An antibody against this site on a putative bacterial GCN5-related N-acetyltransferase faced a mixed chemical problem. A helix and its neighbouring loops exposed carboxylates, while nearby strands set aromatic rings among charged side chains. The binder had to cover the nonpolar surface without stranding polar groups away from water or a partner.

Target sequence: MVIPTTLCTQRLTLEPLTLADTQAIYTIAKERQSIEDFQYVARSVDDVKAWLEPSYHEPTQLVWVIRKQGQTIGLFEVCFEAEYSDLEDKVCRIGYFLDFRHHNQGYATEVLLAVRDWLFRDTDVERIEAGVTLRNIPSYRVLEKAGFIREKIVEGNWEWYGKFYDSAYYFLTKISIL

Starting antibody Fv: VH: QVQLVQSGAEVKKPGSSVKVSCKASGGDSDTPGVSWVRQAPGQGLEWMGWIALTSGTTNYAQKFQGRVIITADESSNTAYMELNSLKSEDTAVYYCAKKEYEYIEKNNKKRIKTEDIWGQGTMVTVSS VL: DIVLTQTPLSLPVSLGDQASISCRSSQSHEDWPGYSQFHWYLQKPGQSPKLLIYKSSRRESGVPDRFSGSGSGTDFTLKISRVEAEDLGVYFCSQITRMGVMTFGAGTKLELK

This is the structural model for those sequences.
């Protein structure tokens, strides 16, 4: 089990989420472009709080806020498997989003590389997994730049406003990047 | 060992309200919260909402929005579910449920042991 | 709105039979920043539901290995290789979102012929 810590990149800081971050996340998530990118509708700050609250208390989930010079620009999450008895799972799942105003600056790749390296260096993780809708080309390009390999495509497994989307699932193993 | 103990059965008239309690005993700690689930006689399970015990943050099922109030008393480890404007179709067994996490050490590594815990259920009968 | 469809709703068996229960989600998607989890519960007469299989295929502590779960995406299956008397009851599939929202199937009653 991993204790969350602050991570630093060349330009960014990843700080463990607290409920004090709810307003900053709502400010990003309420934007129409963010709704399209994340496919989540936050009608109020309370929706974001309800969404974030279980993650903050869930010991198998790590959530960082991504900051540039003190400004919150997104989130990054790592979800570890919790087992009831003999935990030998060395697999985690990741997800992230960035404020669209900060896209195309290399920030997503920069954050992903830092978290990937930290997971393989400082935790027992041996395999990282991520899912993304197939139409989300920027997101899976970021995964590919970090060395992730597409494992499968699942047809029509994501619904958004009556339309069904295919998902691509990616993985990376510790051995793959040695 | 964590147990969830609920308040006793209740008989209510249409239009009234009921408040069911769920007390956690044994175990400890910073768990995510308590869910409320009901089951009408001979029917399936229906999620009503949940609450984070420490912050009081709630999330309600849309069907019950406006009729259900879920609260918690952190000092007594007790959650409450209040259902207002009762109708005959609200006759059901009401359950509380939670996950309990325990940090354990195995092979010189810290691990998480997870347990899914349900209360015994509270029968609420709505009849004239 | 997620709807879980269980089939069959009633499954008459003889002891020692194999049993298979299916659950299909109307919308198999995962809430960001996590994945929805699929679980199976058993409710015996007069008892609270008990977790049987979590995360689609993992047996809860004390669950016999004659129970197996499988599936991903929209389609999930619970199998019992040899039904015993203690296995009788109602089986519910469940999808639980990261936000703690629980959806349940209608249930499958496993009962003697």

HC and LC denote the antibody's heavy and light chains, and residues without either prefix belong to the target. Numbering runs sequentially along each chain. Every structure and every effect on binding came from a computational model's assessment of the interface, and none was measured. Each step was compared with the template, the best design up to that point.

## Step 1: LC 35 and LC 99

With LC Y35->R in CDR-L1 and LC M99->S in CDR-L3, the design was predicted to bind more tightly. The tyrosine had rested against R93 on a target strand. The arginine kept that contact and reached C79, though it brought a positive charge close to that of R93. The methionine had lain against helix residues A50 and W51, whereas the small serine only grazed these and P54.

Nearby, LC W32 gained contact with E77, LC P33 met F38, and LC R98 formed a hydrogen bond to the W51 backbone. HC K110 lost its backbone hydrogen bond with M1. Better seating of the LC loops may have outweighed the costs, but neither swap could be credited alone. Both entered the template.

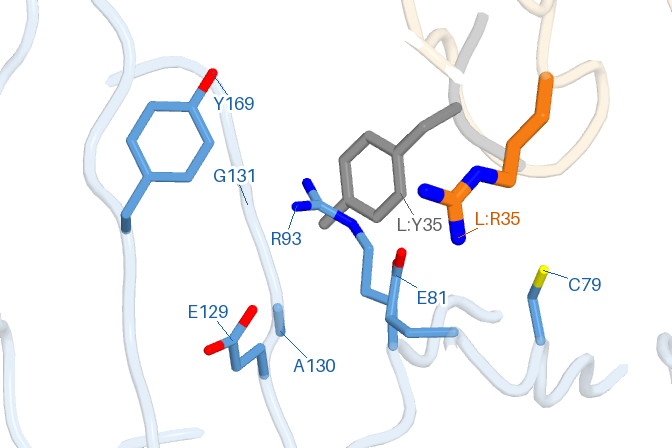
LC Y35->R is shown near target C79, E81 and R93, with the old side chain gray, the new one orange and target residues blue. The close-ups each come from a single predicted structure, whose polar contacts are dashed; the text goes by what most predictions agree on, which may be fewer bonds.

## Step 2: LC 98

LC R98->K, in CDR-L3, gave a variant predicted to bind more weakly. The arginine had lain along W51, hydrogen-bonded to its backbone and to S55, and formed a salt bridge with E77. Lysine retained only the contact with W51, and LC P33 lost touch with F38. Arginine's broad guanidinium group can serve several acceptors at once, an arrangement that lysine's single amino group apparently could not reproduce. The template kept arginine.

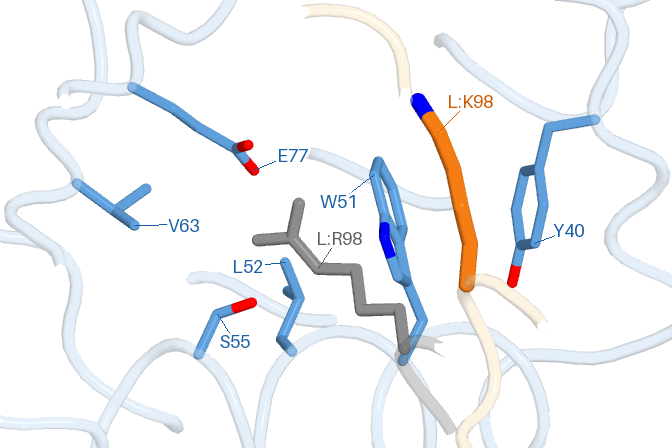
LC R98->K is shown with target W51, S55 and E77.

## Step 3: LC 31

After LC D31->Y in CDR-L1, the design was predicted to bind far more weakly. The aspartate had sat against W158, but the model could not place the tyrosine variant reliably, so its contacts were unknown. A large ring may have crowded this loop or altered its shape. The swap was dropped.

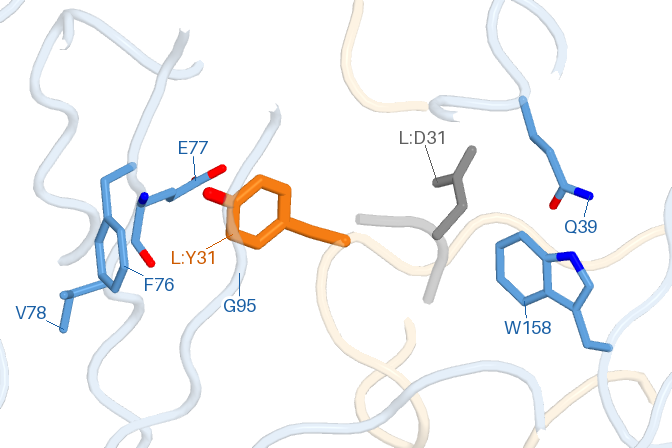
LC D31->Y is shown near target E77, G95 and W158, with the variant laid onto the template's pose.

## Step 4: HC 59 and HC 103

Pairing HC N59->D in CDR-H2 with HC Y103->R in CDR-H3 produced a design predicted to bind much more weakly. The asparagine had made no consistent contact with the target, and the tyrosine had only brushed M1 and P59. No dependable binding arrangement emerged for the variant. The sparse original contacts did not explain so large a loss, and the two new charges could not be judged separately. Neither was kept.

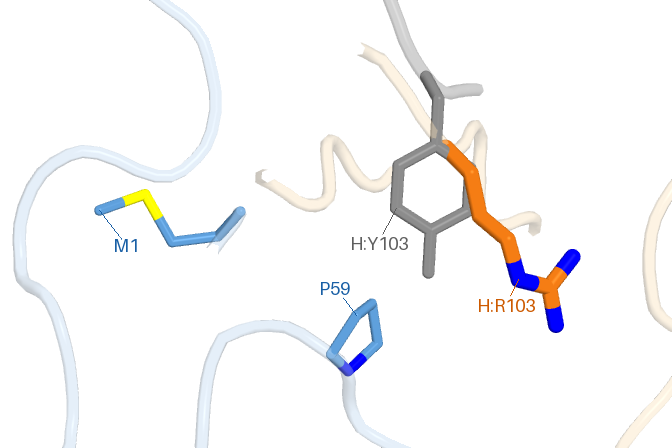
HC Y103->R is shown beside target M1 and P59, with the variant laid onto the template's pose.

## Step 5: HC 113 and LC 97

The variant carrying HC K113->R in CDR-H3 and LC T97->D in CDR-L3 was predicted to bind far more weakly. The lysine had leaned on Y84, while the threonine had no regular target partner. The modelled complex was too uncertain to reveal new contacts. An aspartate immediately before LC R98 might have disturbed that loop, but either swap could have been responsible. The template stood.

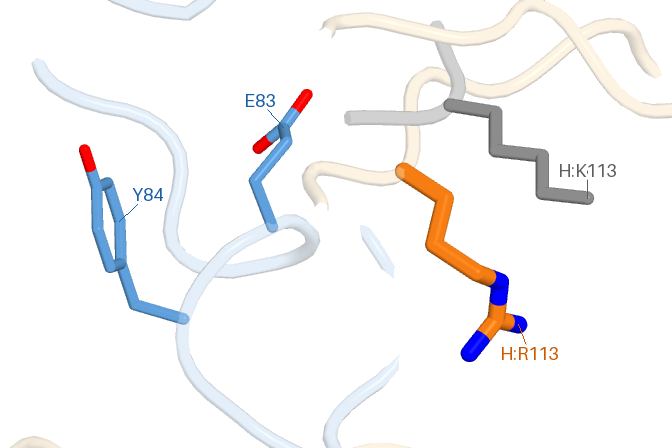
HC K113->R is shown with target E83 and Y84.

## Step 6: HC 112 and LC 29

HC I112->L in CDR-H3, together with LC H29->N in CDR-L1, left the antibody predicted to bind much more weakly. The isoleucine had touched P59 in a target loop, and the histidine had no persistent contact in this template. The variant's position on the target was unresolved. These contacts offered no clear explanation, nor any way to divide the loss between the swaps. The pair was discarded.

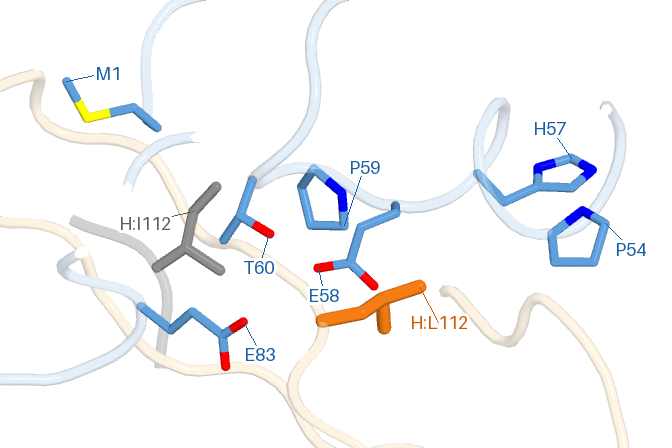
HC I112->L is shown near target E58, P59 and T60, with the variant laid onto the template's pose.

## Step 7: HC 57

With HC T57->E in CDR-H2, the design was predicted to bind far more weakly. The threonine had nestled against E53 on the helix and hydrogen-bonded to it. The variant yielded no trustworthy complex. Glutamate would have replaced a hydroxyl donor with a negative charge facing another carboxylate, a plausible cause of the loss. Threonine stayed.

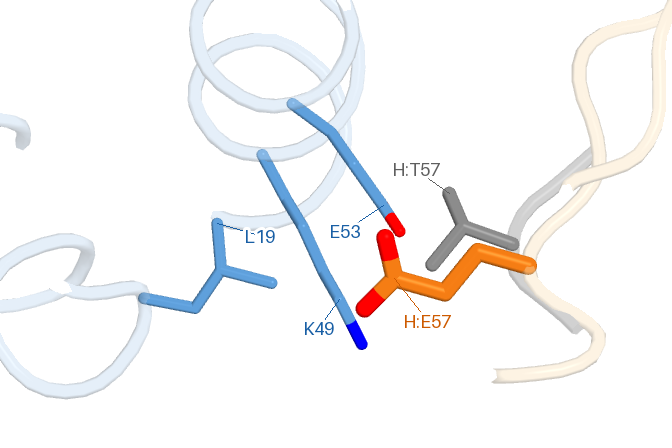
HC T57->E is shown with target L19, K49 and E53, with the variant laid onto the template's pose.

## Step 8: HC 57

HC T57->D put a shorter acid at the same position, and this variant too was predicted to bind far more weakly, again without a reliable placement. Like glutamate, aspartate could not normally donate the hydrogen bond that threonine had offered E53. Similar outcomes at both lengths pointed to charge and the missing hydroxyl more than to reach. The template was unchanged.

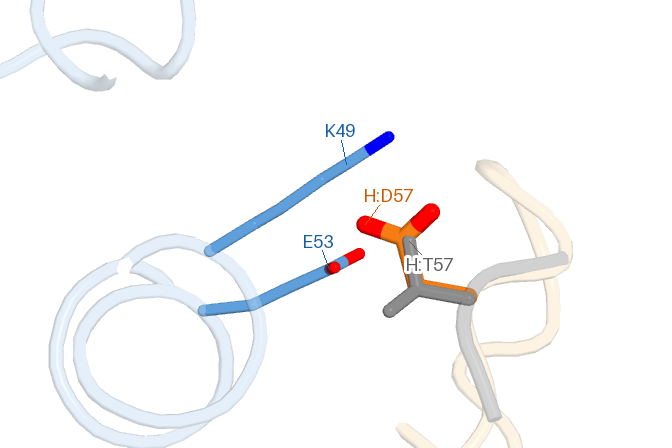
HC T57->D is shown with target K49 and E53, with the variant laid onto the template's pose.

## Step 9: HC 33

HC G33->F, in CDR-H1, gave a design predicted to bind more tightly. Glycine had made no lasting contact, whereas the phenylalanine ring lay across E53, P54 and H57 on one face of the helix. HC W50 also gained contact with A50 and E53, and HC N59 with A50. The ring probably filled vacant space, covering the proline, the histidine and the glutamate's methylene groups without adding charge. It was carried forward.

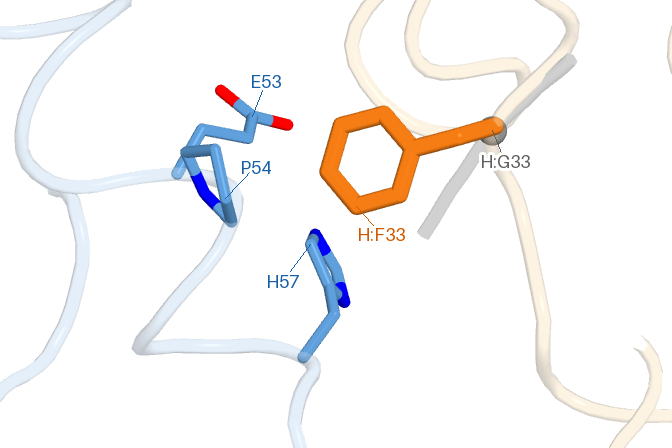
HC G33->F is shown with target E53, P54 and H57.

## Step 10: HC 55 and HC 101

Combining HC S55->G in CDR-H2 with HC Y101->N in CDR-H3 made a variant predicted to bind more weakly. Glycine gave up the serine's hydrogen bond to E53. The tyrosine had covered E58 and P59 and hydrogen-bonded to E58, but the shorter asparagine merely skimmed P59. A new contact between LC Q27 and E159 evidently did not compensate. Both swaps removed interactions, so their shares of the loss were unclear, and both were set aside.

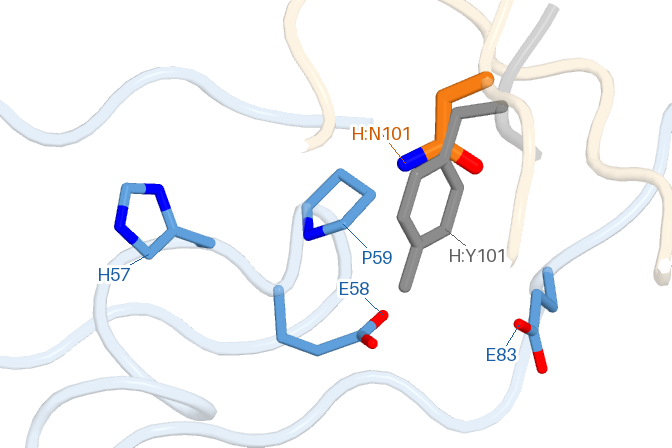
HC Y101->N is shown with target H57, E58 and P59.

## Step 11: HC 112

Made alone on the current template, HC I112->L was predicted to make the antibody bind more tightly. Isoleucine had contacted M1, P59 and T60, while leucine settled against E58 as the binder shifted on the target. HC Y101 exchanged its interactions with E58 for a hydrogen bond to the H57 backbone, HC K99 lost a salt bridge with E58, and LC P33 gained contact with E77 and G95.

Moving the side chain's branch point away from the backbone may have allowed a better overall fit. The result also cast suspicion on LC H29->N in step 6, although that template had lacked HC F33. Leucine joined the template.

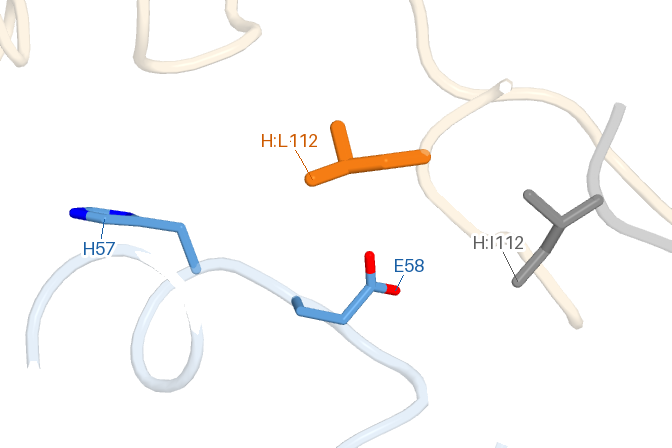
HC I112->L is shown with target H57 and E58, with the previous binder laid onto the new pose.

## Step 12: LC 34

With LC G34->Q in CDR-L1, the design was predicted to bind about as tightly as the template. Glycine had scarcely reached E77. Glutamine hydrogen-bonded to S55 and Q61, rested against Q61 and made a backbone hydrogen bond to R93. LC W32 gained a hydrogen bond to the I94 backbone and contact with E129 and A130, but LC R98 lost its bond to the W51 backbone. That loss, and the cost of taking polar groups out of water, may have offset the gains. Glycine was retained.

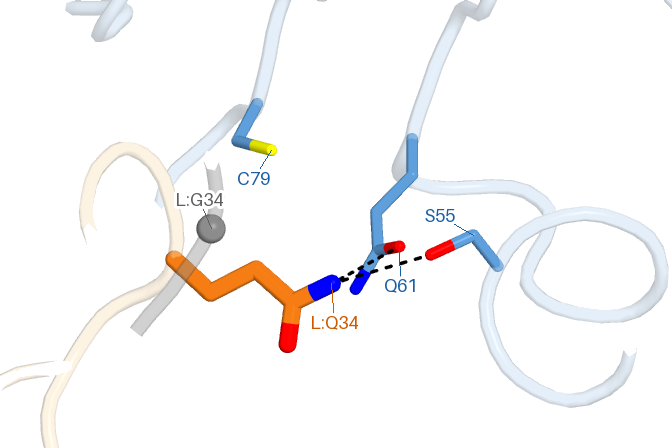
LC G34->Q is shown with target S55, Q61 and C79.

## Step 13: LC 30

LC E30->D, also in CDR-L1, left predicted binding essentially unchanged. Glutamate had formed a salt bridge with R93 and a hydrogen bond to Y169, and the shorter aspartate kept only the latter. HC I104 gained contact with A82, while LC P33 lost contact with E77. The salt bridge therefore seemed to contribute little net benefit, or to be replaceable. The template kept glutamate.

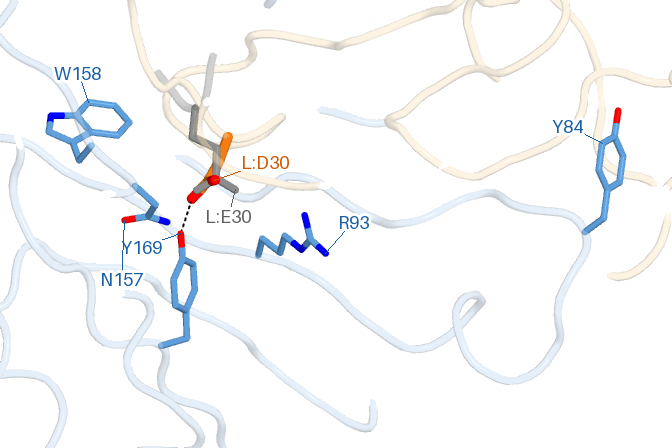
LC E30->D is shown near target R93, W158 and Y169.

## Step 14: LC 34 and LC 58

LC G34->Q combined with LC R58->N in CDR-L2 was predicted to bind neither more tightly nor more weakly to any clear degree. Glutamine again bonded to S55 and Q61, LC W32 gained contacts around I94, A130 and G131, and LC R98 again lost its W51 backbone bond. The arginine at LC 58 had rested on E83, which asparagine hardly reached. Since the glutamine alone had been neutral, the E83 contact appeared dispensable in this setting. Neither swap was adopted.

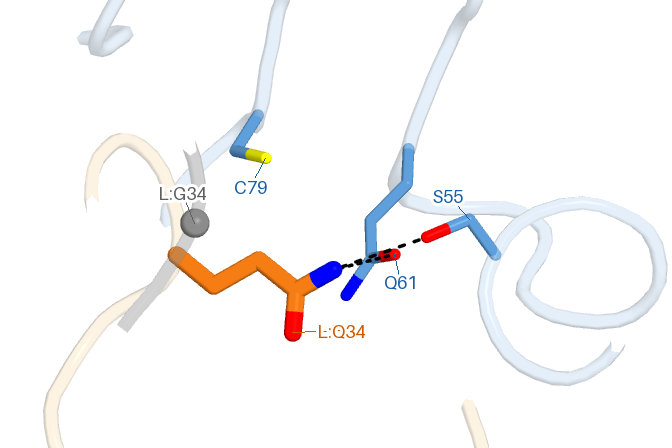
LC G34->Q is shown with target S55, Q61 and C79.

## The resulting design

The best design came from step 11 and carried HC G33->F, HC I112->L, LC Y35->R and LC M99->S. It was predicted to bind far more tightly than the starting antibody, with a confidently modelled interface.

Its sequence: VH: QVQLVQSGAEVKKPGSSVKVSCKASGGDSDTPFVSWVRQAPGQGLEWMGWIALTSGTTNYAQKFQGRVIITADESSNTAYMELNSLKSEDTAVYYCAKKEYEYIEKNNKKRLKTEDIWGQGTMVTVSS VL: DIVLTQTPLSLPVSLGDQASISCRSSQSHEDWPGRSQFHWYLQKPGQSPKLLIYKSSRRESGVPDRFSGSGSGTDFTLKISRVEAEDLGVYFCSQITRSGVMTFGAGTKLELK

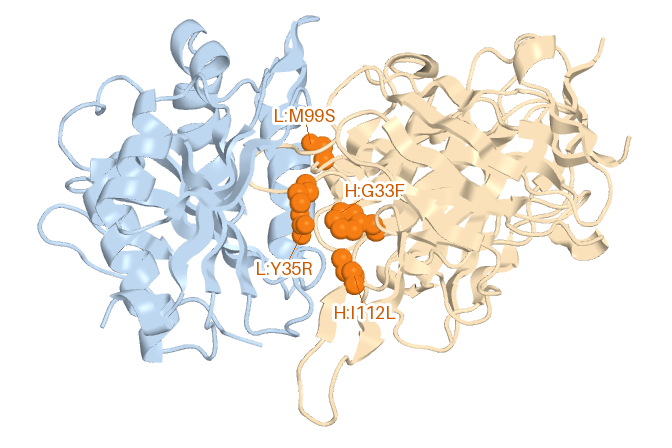
The whole final complex is shown with the target pale blue, the binder pale orange and side chains that differ from the start as orange spheres.

## What the predictions favored

On the helix, the predictions favored an aromatic ring at HC 33 over E53, P54 and H57, alongside HC W50, with the hydroxyls of HC S55 and HC T57 facing E53. At the following loop they favored leucine at HC 112 against E58, with HC Y101 retained beside P59. Arginine was preferred at LC 98, where it linked W51, S55 and E77. LC W32 and LC P33 covered the strand surface around G95, though neither was varied. Arginine at LC 35 and serine at LC 99 were supported only as a pair.

The clearest changes to avoid were an acid at HC 57, tyrosine at LC 31 and lysine at LC 98. Removing the HC 55 hydroxyl and the HC 101 ring together was also disfavored, as were the pairs in steps 4 to 6. Extra hydrogen bonds from LC 34 brought no predicted gain, and either acid served at LC 30.